The target is a UspA domain-containing protein from Desulfarculaceae, or possibly one domain of it: MPIWNRILATVDEHDSSMQAVRYLAGVLGGSDACRVRIMAVYQAPEPDAHPQQEQRAAAAAQRKQLLLERLEAARQVLVGARIPAYNVSTQLQESGGRTIAETIMAAQRQGGFGTIVVGRRGLSKAEEFLFGSVSNSIVHNATDCAVWVIS

The starting design is a 69-residue minibinder: MKKTVIIKNIAFPFIADGILLFENTDGDLFIFPLEKYPDYTFILYIHPIDEEEMKSKKKEVKEVLKELQ

The two are predicted to dock like this:
């Protein structure tokens, strides 16, 4: 059975994901009722953008390091809000040919998370981009769970 | 059969002890005992509130959870 207080919170390279994490910290802070897994999805650089293997390895390392730093920053936000450290974990997950949204939803099912938390993205000058493609895909395709879309 | 509930203008979501609870921006409180809603998908569109209002909402939720026990 999915466990609704097992939360899969997502982050990426956009500042809006960190704003969502800060709000989640406000909501959950001072409580041990929920367990939070903070997840970022790594997509390998395209071979045609970096045809040499050495260049691809360097680009992959740089991108992984950025995501690892975001994951640790997000963990510190949650723990700093007095969510017990034993209730907070991080995960860098390789997409492996799936989209980012598919990877998140697969992790949700495999880990038995009852709640996915996504940040809202694309509040650009044009309101036509109210959601990022990842959050939009999760909202339209998630089943048997709760999805928290934080503006 | 799978069912999706979409709820907008949520100021404060909360989940504990098998209960999904949330309050909208108008102050209305919704309580879903999850055992009564198998196979449901909940989509909560959350509009962040400030820290002072958050503290107030948290206190209110604690009182509501006590009443449910």
């Amino acid at each position: 059975m999915p466990i609704w207080n097992r939360i899969l919170a997502t982050v990426d390279e956009h500042d809006s994901s960190m704003q969502a994490v800060r709000y989640l910290a406000g909501v959950l802070g001072g409580s041990d009722a929920c367990r939070v897994r903070i997840m970022a999805v790594y997509q390998a650089p395209e071979p045609d953008a970096h045809p040499q293997q050495e260049q691809r390895a360097a680009a992959a390392a740089q991108r992984k390091q950025l995501l690892l730093e975001r994951l640790e920053a997000a963990r510190q936000v949650l723990v700093g809000a007095r969510i017990p450290a034993y209730n907070v974990s991080t995960q860098l997950q390789e997409s492996g040919g799936r989209t980012i949204a598919e990877t998140i939803m697969a992790a949700q099912r495999q880990g038995g998370f009852g709640t996915i938390v996504v940040g809202r993205r694309g509040l650009s000058k044009a309101e036509e981009f109210l959601f990022g493609s990842v959050s939009n895909s999760i909202v339209h395709n998630a089943t048997d769970c709760a999805v928290w879309v934080i503006s | 059969m799978k069912k999706t509930v979409i709820i907008k203008n949520i100021a404060f979501p909360f989940i504990a002890d098998g209960i999904l609870l949330f309050e909208n921006t108008d102050g209305d409180l919704f309580i879903f005992p999850l055992e009564k809603y198998p196979d449901y998908t909940f989509i909560l569109y959350i509009h962040p509130i400030d820290e002072e209002e958050m503290k107030s909402k948290k206190k209110e939720v604690k009182e509501v959870l006590k009443e449910l026990q």

The site centers on a target strand running through A146 to I150, which pairs backbone to backbone with the binder strand carrying F42, L44 and I46. Around it lie the target's helical residues Y23, G26, V27 and V139, and its loop residues W4, T143 and D144. All structures here are computed, and each verdict on whether a mutation helps, harms or preserves binding comes from calculation rather than experiment. Every variant is compared with its parent, the best design up to that point.

We begin with K to L at position 2, where the binder's loop lysine rests against target T143. The variant is predicted to bind more weakly. Leucine still touches T143, and the small shifts elsewhere offer no clear explanation.

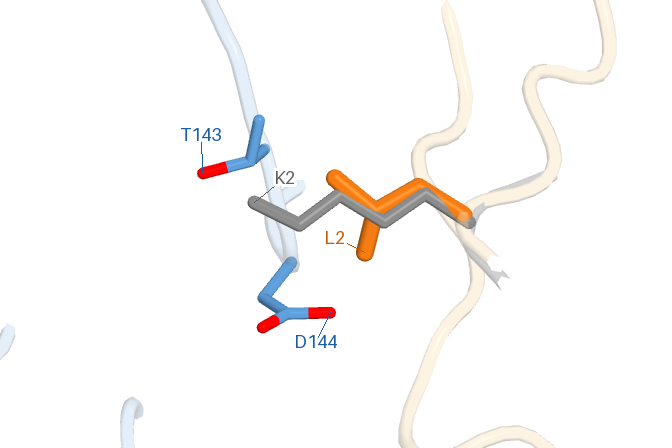
K to L at position 2 beside target T143 and D144, with the old side chain gray, the new one orange and the target's residues blue. These views use one predicted model apiece and draw its polar contacts as dashes; some don't hold up in repeat predictions, and the text doesn't count them.

The next variant combines L to P at position 44 with I to V at position 49. L44 makes backbone hydrogen bonds to target V147 and V149 and leans on W148, while the loop residue I49 contacts target Y23 and hydrogen-bonds to it through its backbone. The pair is far inferior by the score, and the binder cannot be placed reliably. Proline has no backbone NH to offer a neighboring strand, making it the likelier culprit, though neither mutation is tested alone.

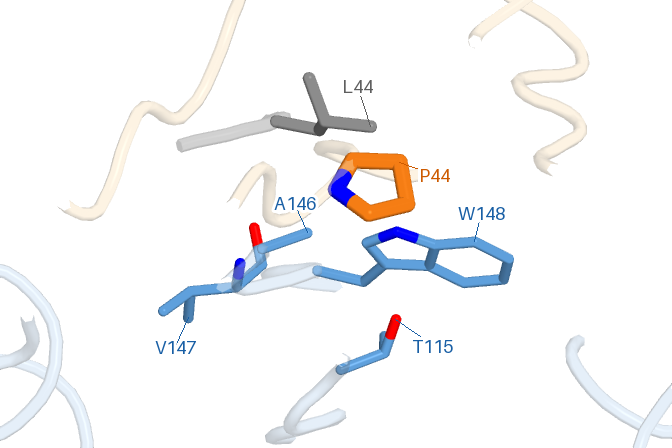
L to P at position 44, laid onto the parent's pose, with target T115, A146, V147 and W148.

Now T to I at position 41 comes with I to T at position 49. T41, on the pairing strand, touches target T143 and hydrogen-bonds to the backbone of D144; I49 lies against Y23. Predicted binding is much weaker. I41 meets target A142 but has no hydroxyl to keep the hydrogen bond, and T49 only grazes Y23. Either loss could contribute.

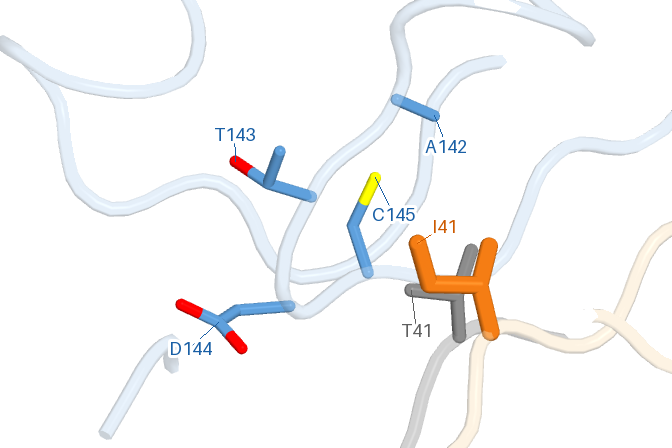
T to I at position 41, with target A142, T143, D144 and C145.

Consider I to D at position 46. This strand isoleucine nestles among target Y23, W148 and I150, and its backbone pairs with V149 and S151. The score finds the variant far inferior, and no trustworthy pose emerges. Burying a carboxylate among nonpolar side chains is probably costly, and aspartate is also a poor strand former.

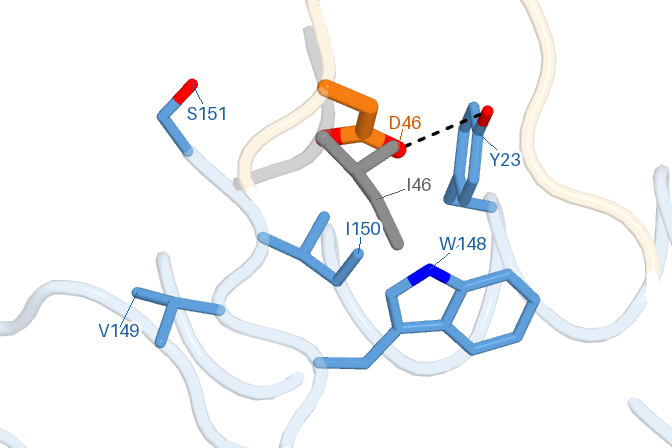
I to D at position 46, with target Y23, W148, V149, I150 and S151.

I to T at position 49 is then tried alone, again replacing the isoleucine beside target Y23. This variant is predicted to bind more weakly. The smaller, more polar threonine scarcely reaches the ring and loses the backbone hydrogen bond, which likely accounts for the decline. Since the double mutant fares worse still, isoleucine at position 41 probably carries its own penalty.

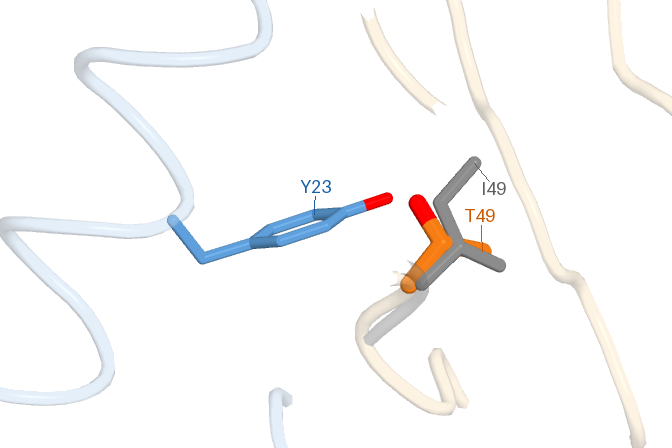
I to T at position 49, with target Y23.

Next is P to H at position 13, in the binder's second strand, where proline touches target V27 and W148. The variant is superior by the score and becomes the parent. Histidine contacts target W148 and Y23, hydrogen-bonding to Y23 through both side chain and backbone, while binder A11 gives up its own bond to that tyrosine. Removing proline frees a backbone NH, a plausible source of the gain.

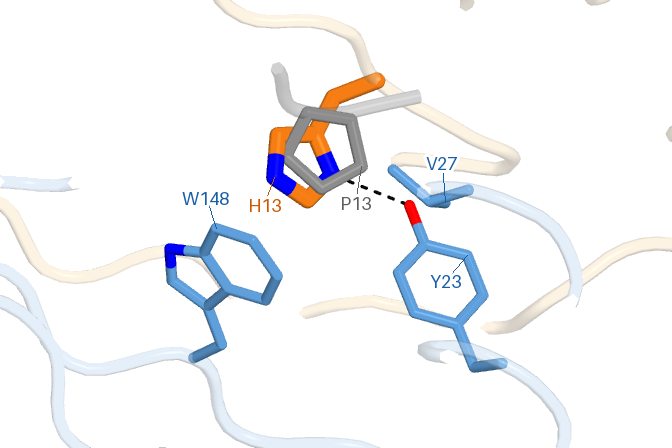
P to H at position 13, with target Y23, V27 and W148.

On this parent comes L to K at position 34, a loop leucine lying against target W4. The prediction is for weaker binding. Lysine keeps the W4 contact and even forms a salt bridge with target D144. An exposed ion pair may be worth less than a nonpolar partner for the tryptophan.

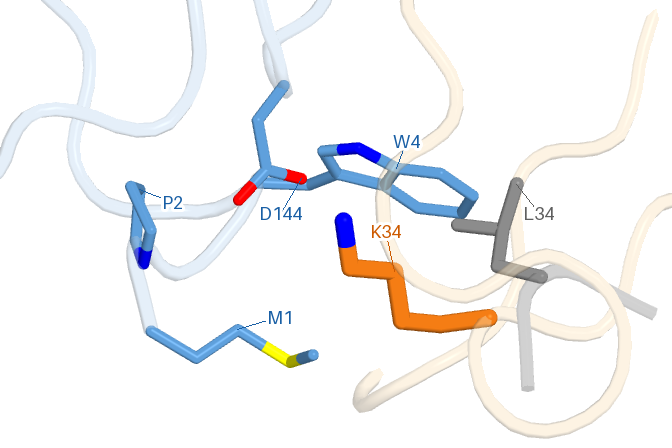
L to K at position 34, with the old binder laid onto the new pose and target M1, P2, W4 and D144 drawn.

F to Y at position 14 alters a strand residue that just brushes target V27. By the score, the variant is inferior. Tyrosine holds no lasting contact with the target. Its hydroxyl may be unwelcome near the valine, but so slight an original contact explains little.

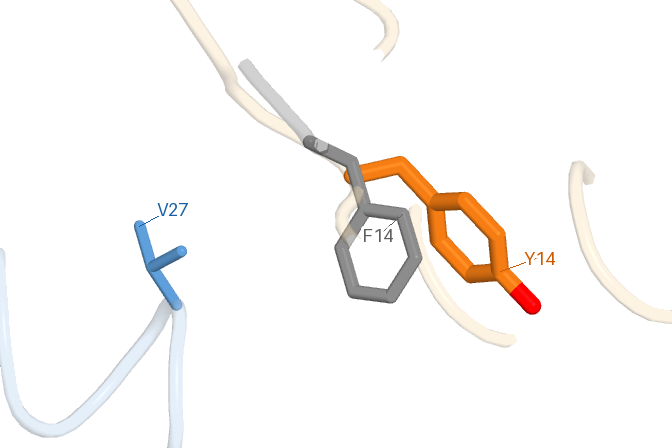
F to Y at position 14, with target V27.

L to A at position 34 is paired with I to F at position 43. L34 touches target W4, and I43, on the pairing strand, sits against target V139 and V147. Together they are predicted to bind much more weakly. Alanine no longer reaches W4, while phenylalanine still meets both valines but may crowd them. The blame cannot be divided.

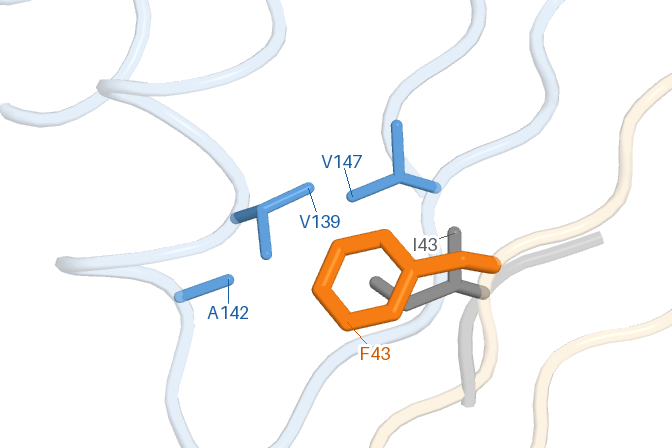
I to F at position 43, with target V139, A142 and V147.

K to L at position 2 returns, now with E to D at position 51. In this parent, K2 touches target T143 and hydrogen-bonds to the backbone of V139, H140 and A142; the helical E51 only skims target R22. Predicted binding is about the same, and the parent stays. Neither new residue keeps a stable target contact. The lysine's hydrogen bonds therefore seem dispensable here, unless the second mutation masks a cost.

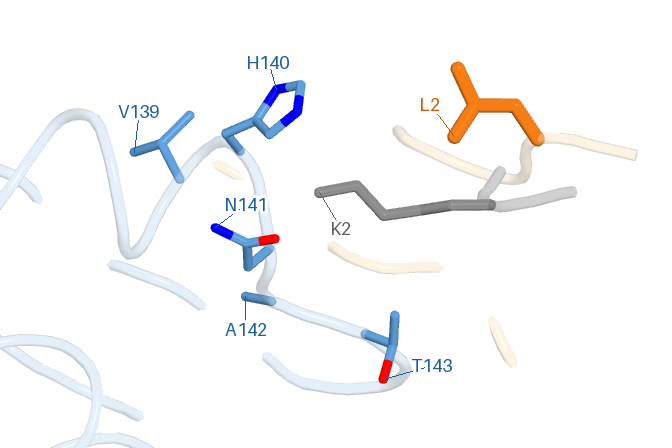
K to L at position 2, with target V139, H140, N141, A142 and T143.

Then comes H to A at position 13, replacing the histidine that hydrogen-bonds to target Y23 and touches both Y23 and W148. The variant is predicted to bind more tightly and is carried forward. Alanine keeps the backbone bond to Y23 and the contact with W148. Binder F14 now settles against target V27, I15 meets W148, and K2 forms a salt bridge with D144. The useful feature at position 13 thus seems to be a free backbone NH, with a small side chain letting its neighbors close in.

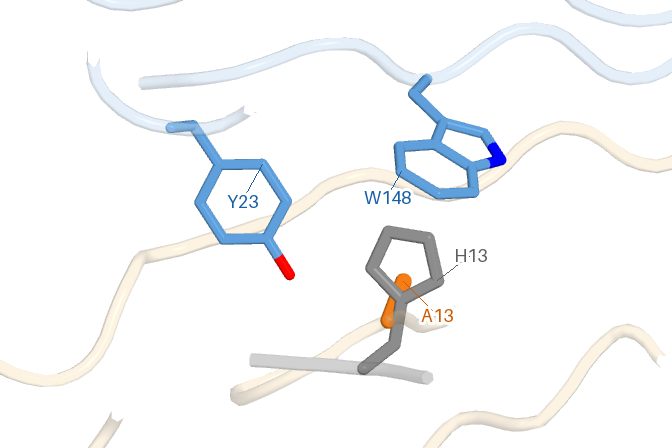
H to A at position 13, with target Y23 and W148.

A to E at position 16 changes a strand residue in marginal contact with target W4. The result is inferior by the score. Glutamate only grazes target S31 and A33. A charge with no evident partner may be the cost, though the contacts say little.

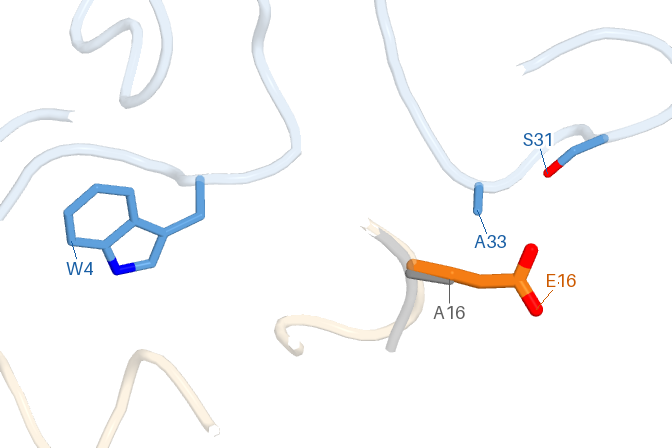
A to E at position 16, with target W4, S31 and A33.

The following variant joins D to G at position 17 with M to F at position 54. The loop residue D17 hardly touches target W4, whereas the helical M54 lies across target Y23, G26 and V27. Tighter binding is predicted, and both mutations enter the parent. G17 remains peripheral, and F54 covers the same patch as methionine. A flat ring may fit well over the target's glycine, and glycine may ease the binder's turn, but neither can be credited separately.

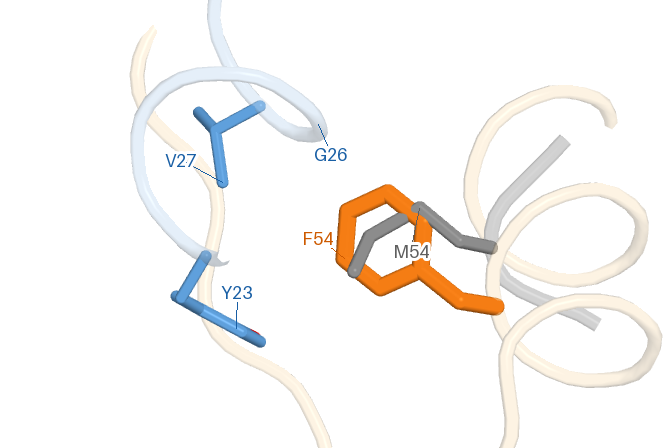
M to F at position 54, with target Y23, G26 and V27.

K to R at position 2 exchanges the lysine that is now salt-bridged to target D144. The score is essentially unchanged, so lysine is retained. Arginine makes the same bridge, suggesting that either positive side chain serves.

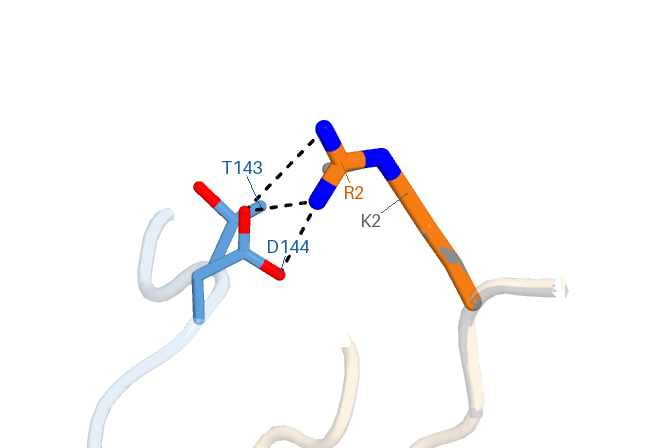
K to R at position 2, with target T143 and D144.

F to H at position 54 replaces the ring covering target Y23, G26 and V27. This variant is predicted to bind far more weakly. Histidine still touches Y23 and G26 and adds a hydrogen bond to the G26 backbone, but it loses V27. The patch apparently prefers a large nonpolar side chain, such as methionine or phenylalanine, to a polar ring.

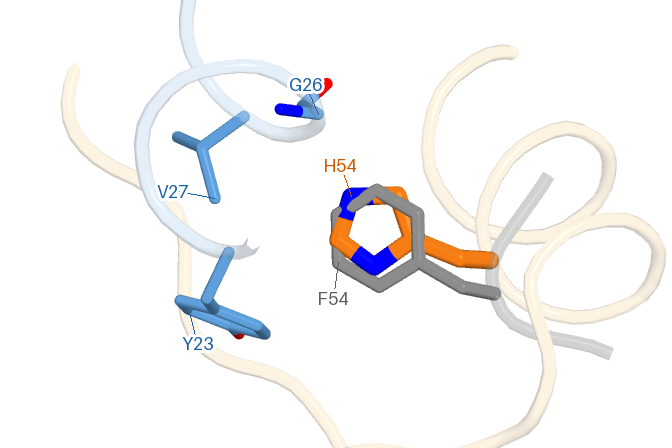
F to H at position 54, with target Y23, G26 and V27.

I to P at position 15 changes a strand residue that contacts target W4 and W148. It proves far inferior by the score. Proline keeps W148 but loses W4, and binder A13 and L20 both slip away from W148. Proline probably distorts the strand that presents these side chains.

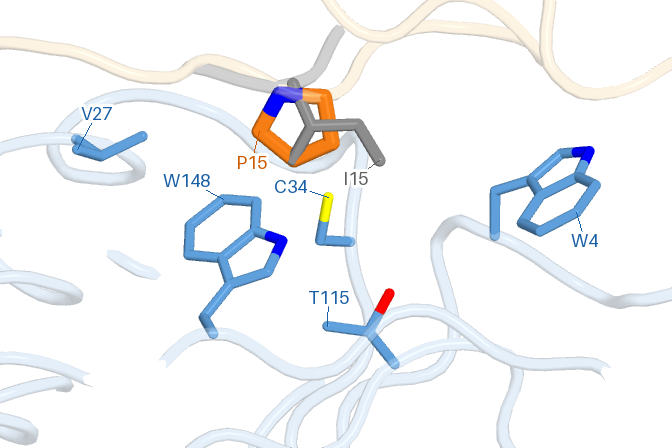
I to P at position 15, with target W4, V27, C34, T115 and W148.

The best design overall carries P to A at position 13, D to G at position 17 and M to F at position 54. It is predicted to bind much more tightly than the starting design, with a confidently modelled interface: MKKTVIIKNIAFAFIAGGILLFENTDGDLFIFPLEKYPDYTFILYIHPIDEEEFKSKKKEVKEVLKELQ

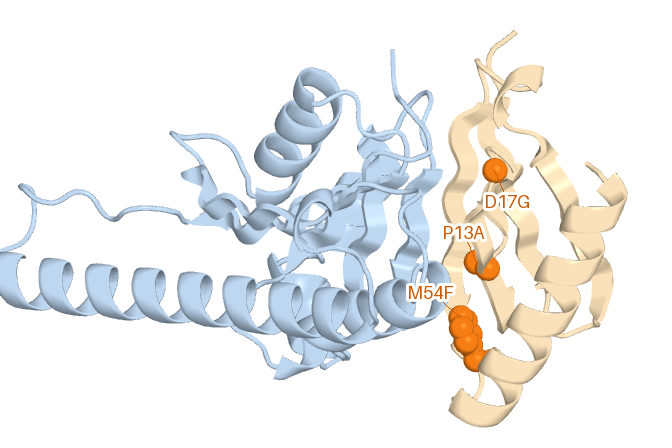
The whole final complex, with the target pale blue, the binder pale orange and the side chains that differ from the start as orange spheres.

For this target, the predictions favor an unbroken binder strand whose positions 42, 44 and 46 pair with the target backbone from C145 to S151. Along that strand they favor threonine at 41 to hydrogen-bond to target D144, and nonpolar side chains at 43, 44 and 46, especially the isoleucine at 46.

Around the strand, the predictions favor nonpolar cover: binder I15 and L34 against target W4, phenylalanine at 14 beside V27, and a large hydrophobic residue at 54 over Y23, G26 and V27. Isoleucine outperforms threonine at 49 in the starting design. Position 13 does best with a small residue whose backbone can bond to target Y23, and position 2 accepts lysine or arginine near D144.

The predictions disfavor proline at 13, 15 and probably 44, charge at 16, 34 and 46, and histidine at 54. In these models, an added salt bridge or hydrogen bond does not make up for replacing a well-placed hydrophobic side chain.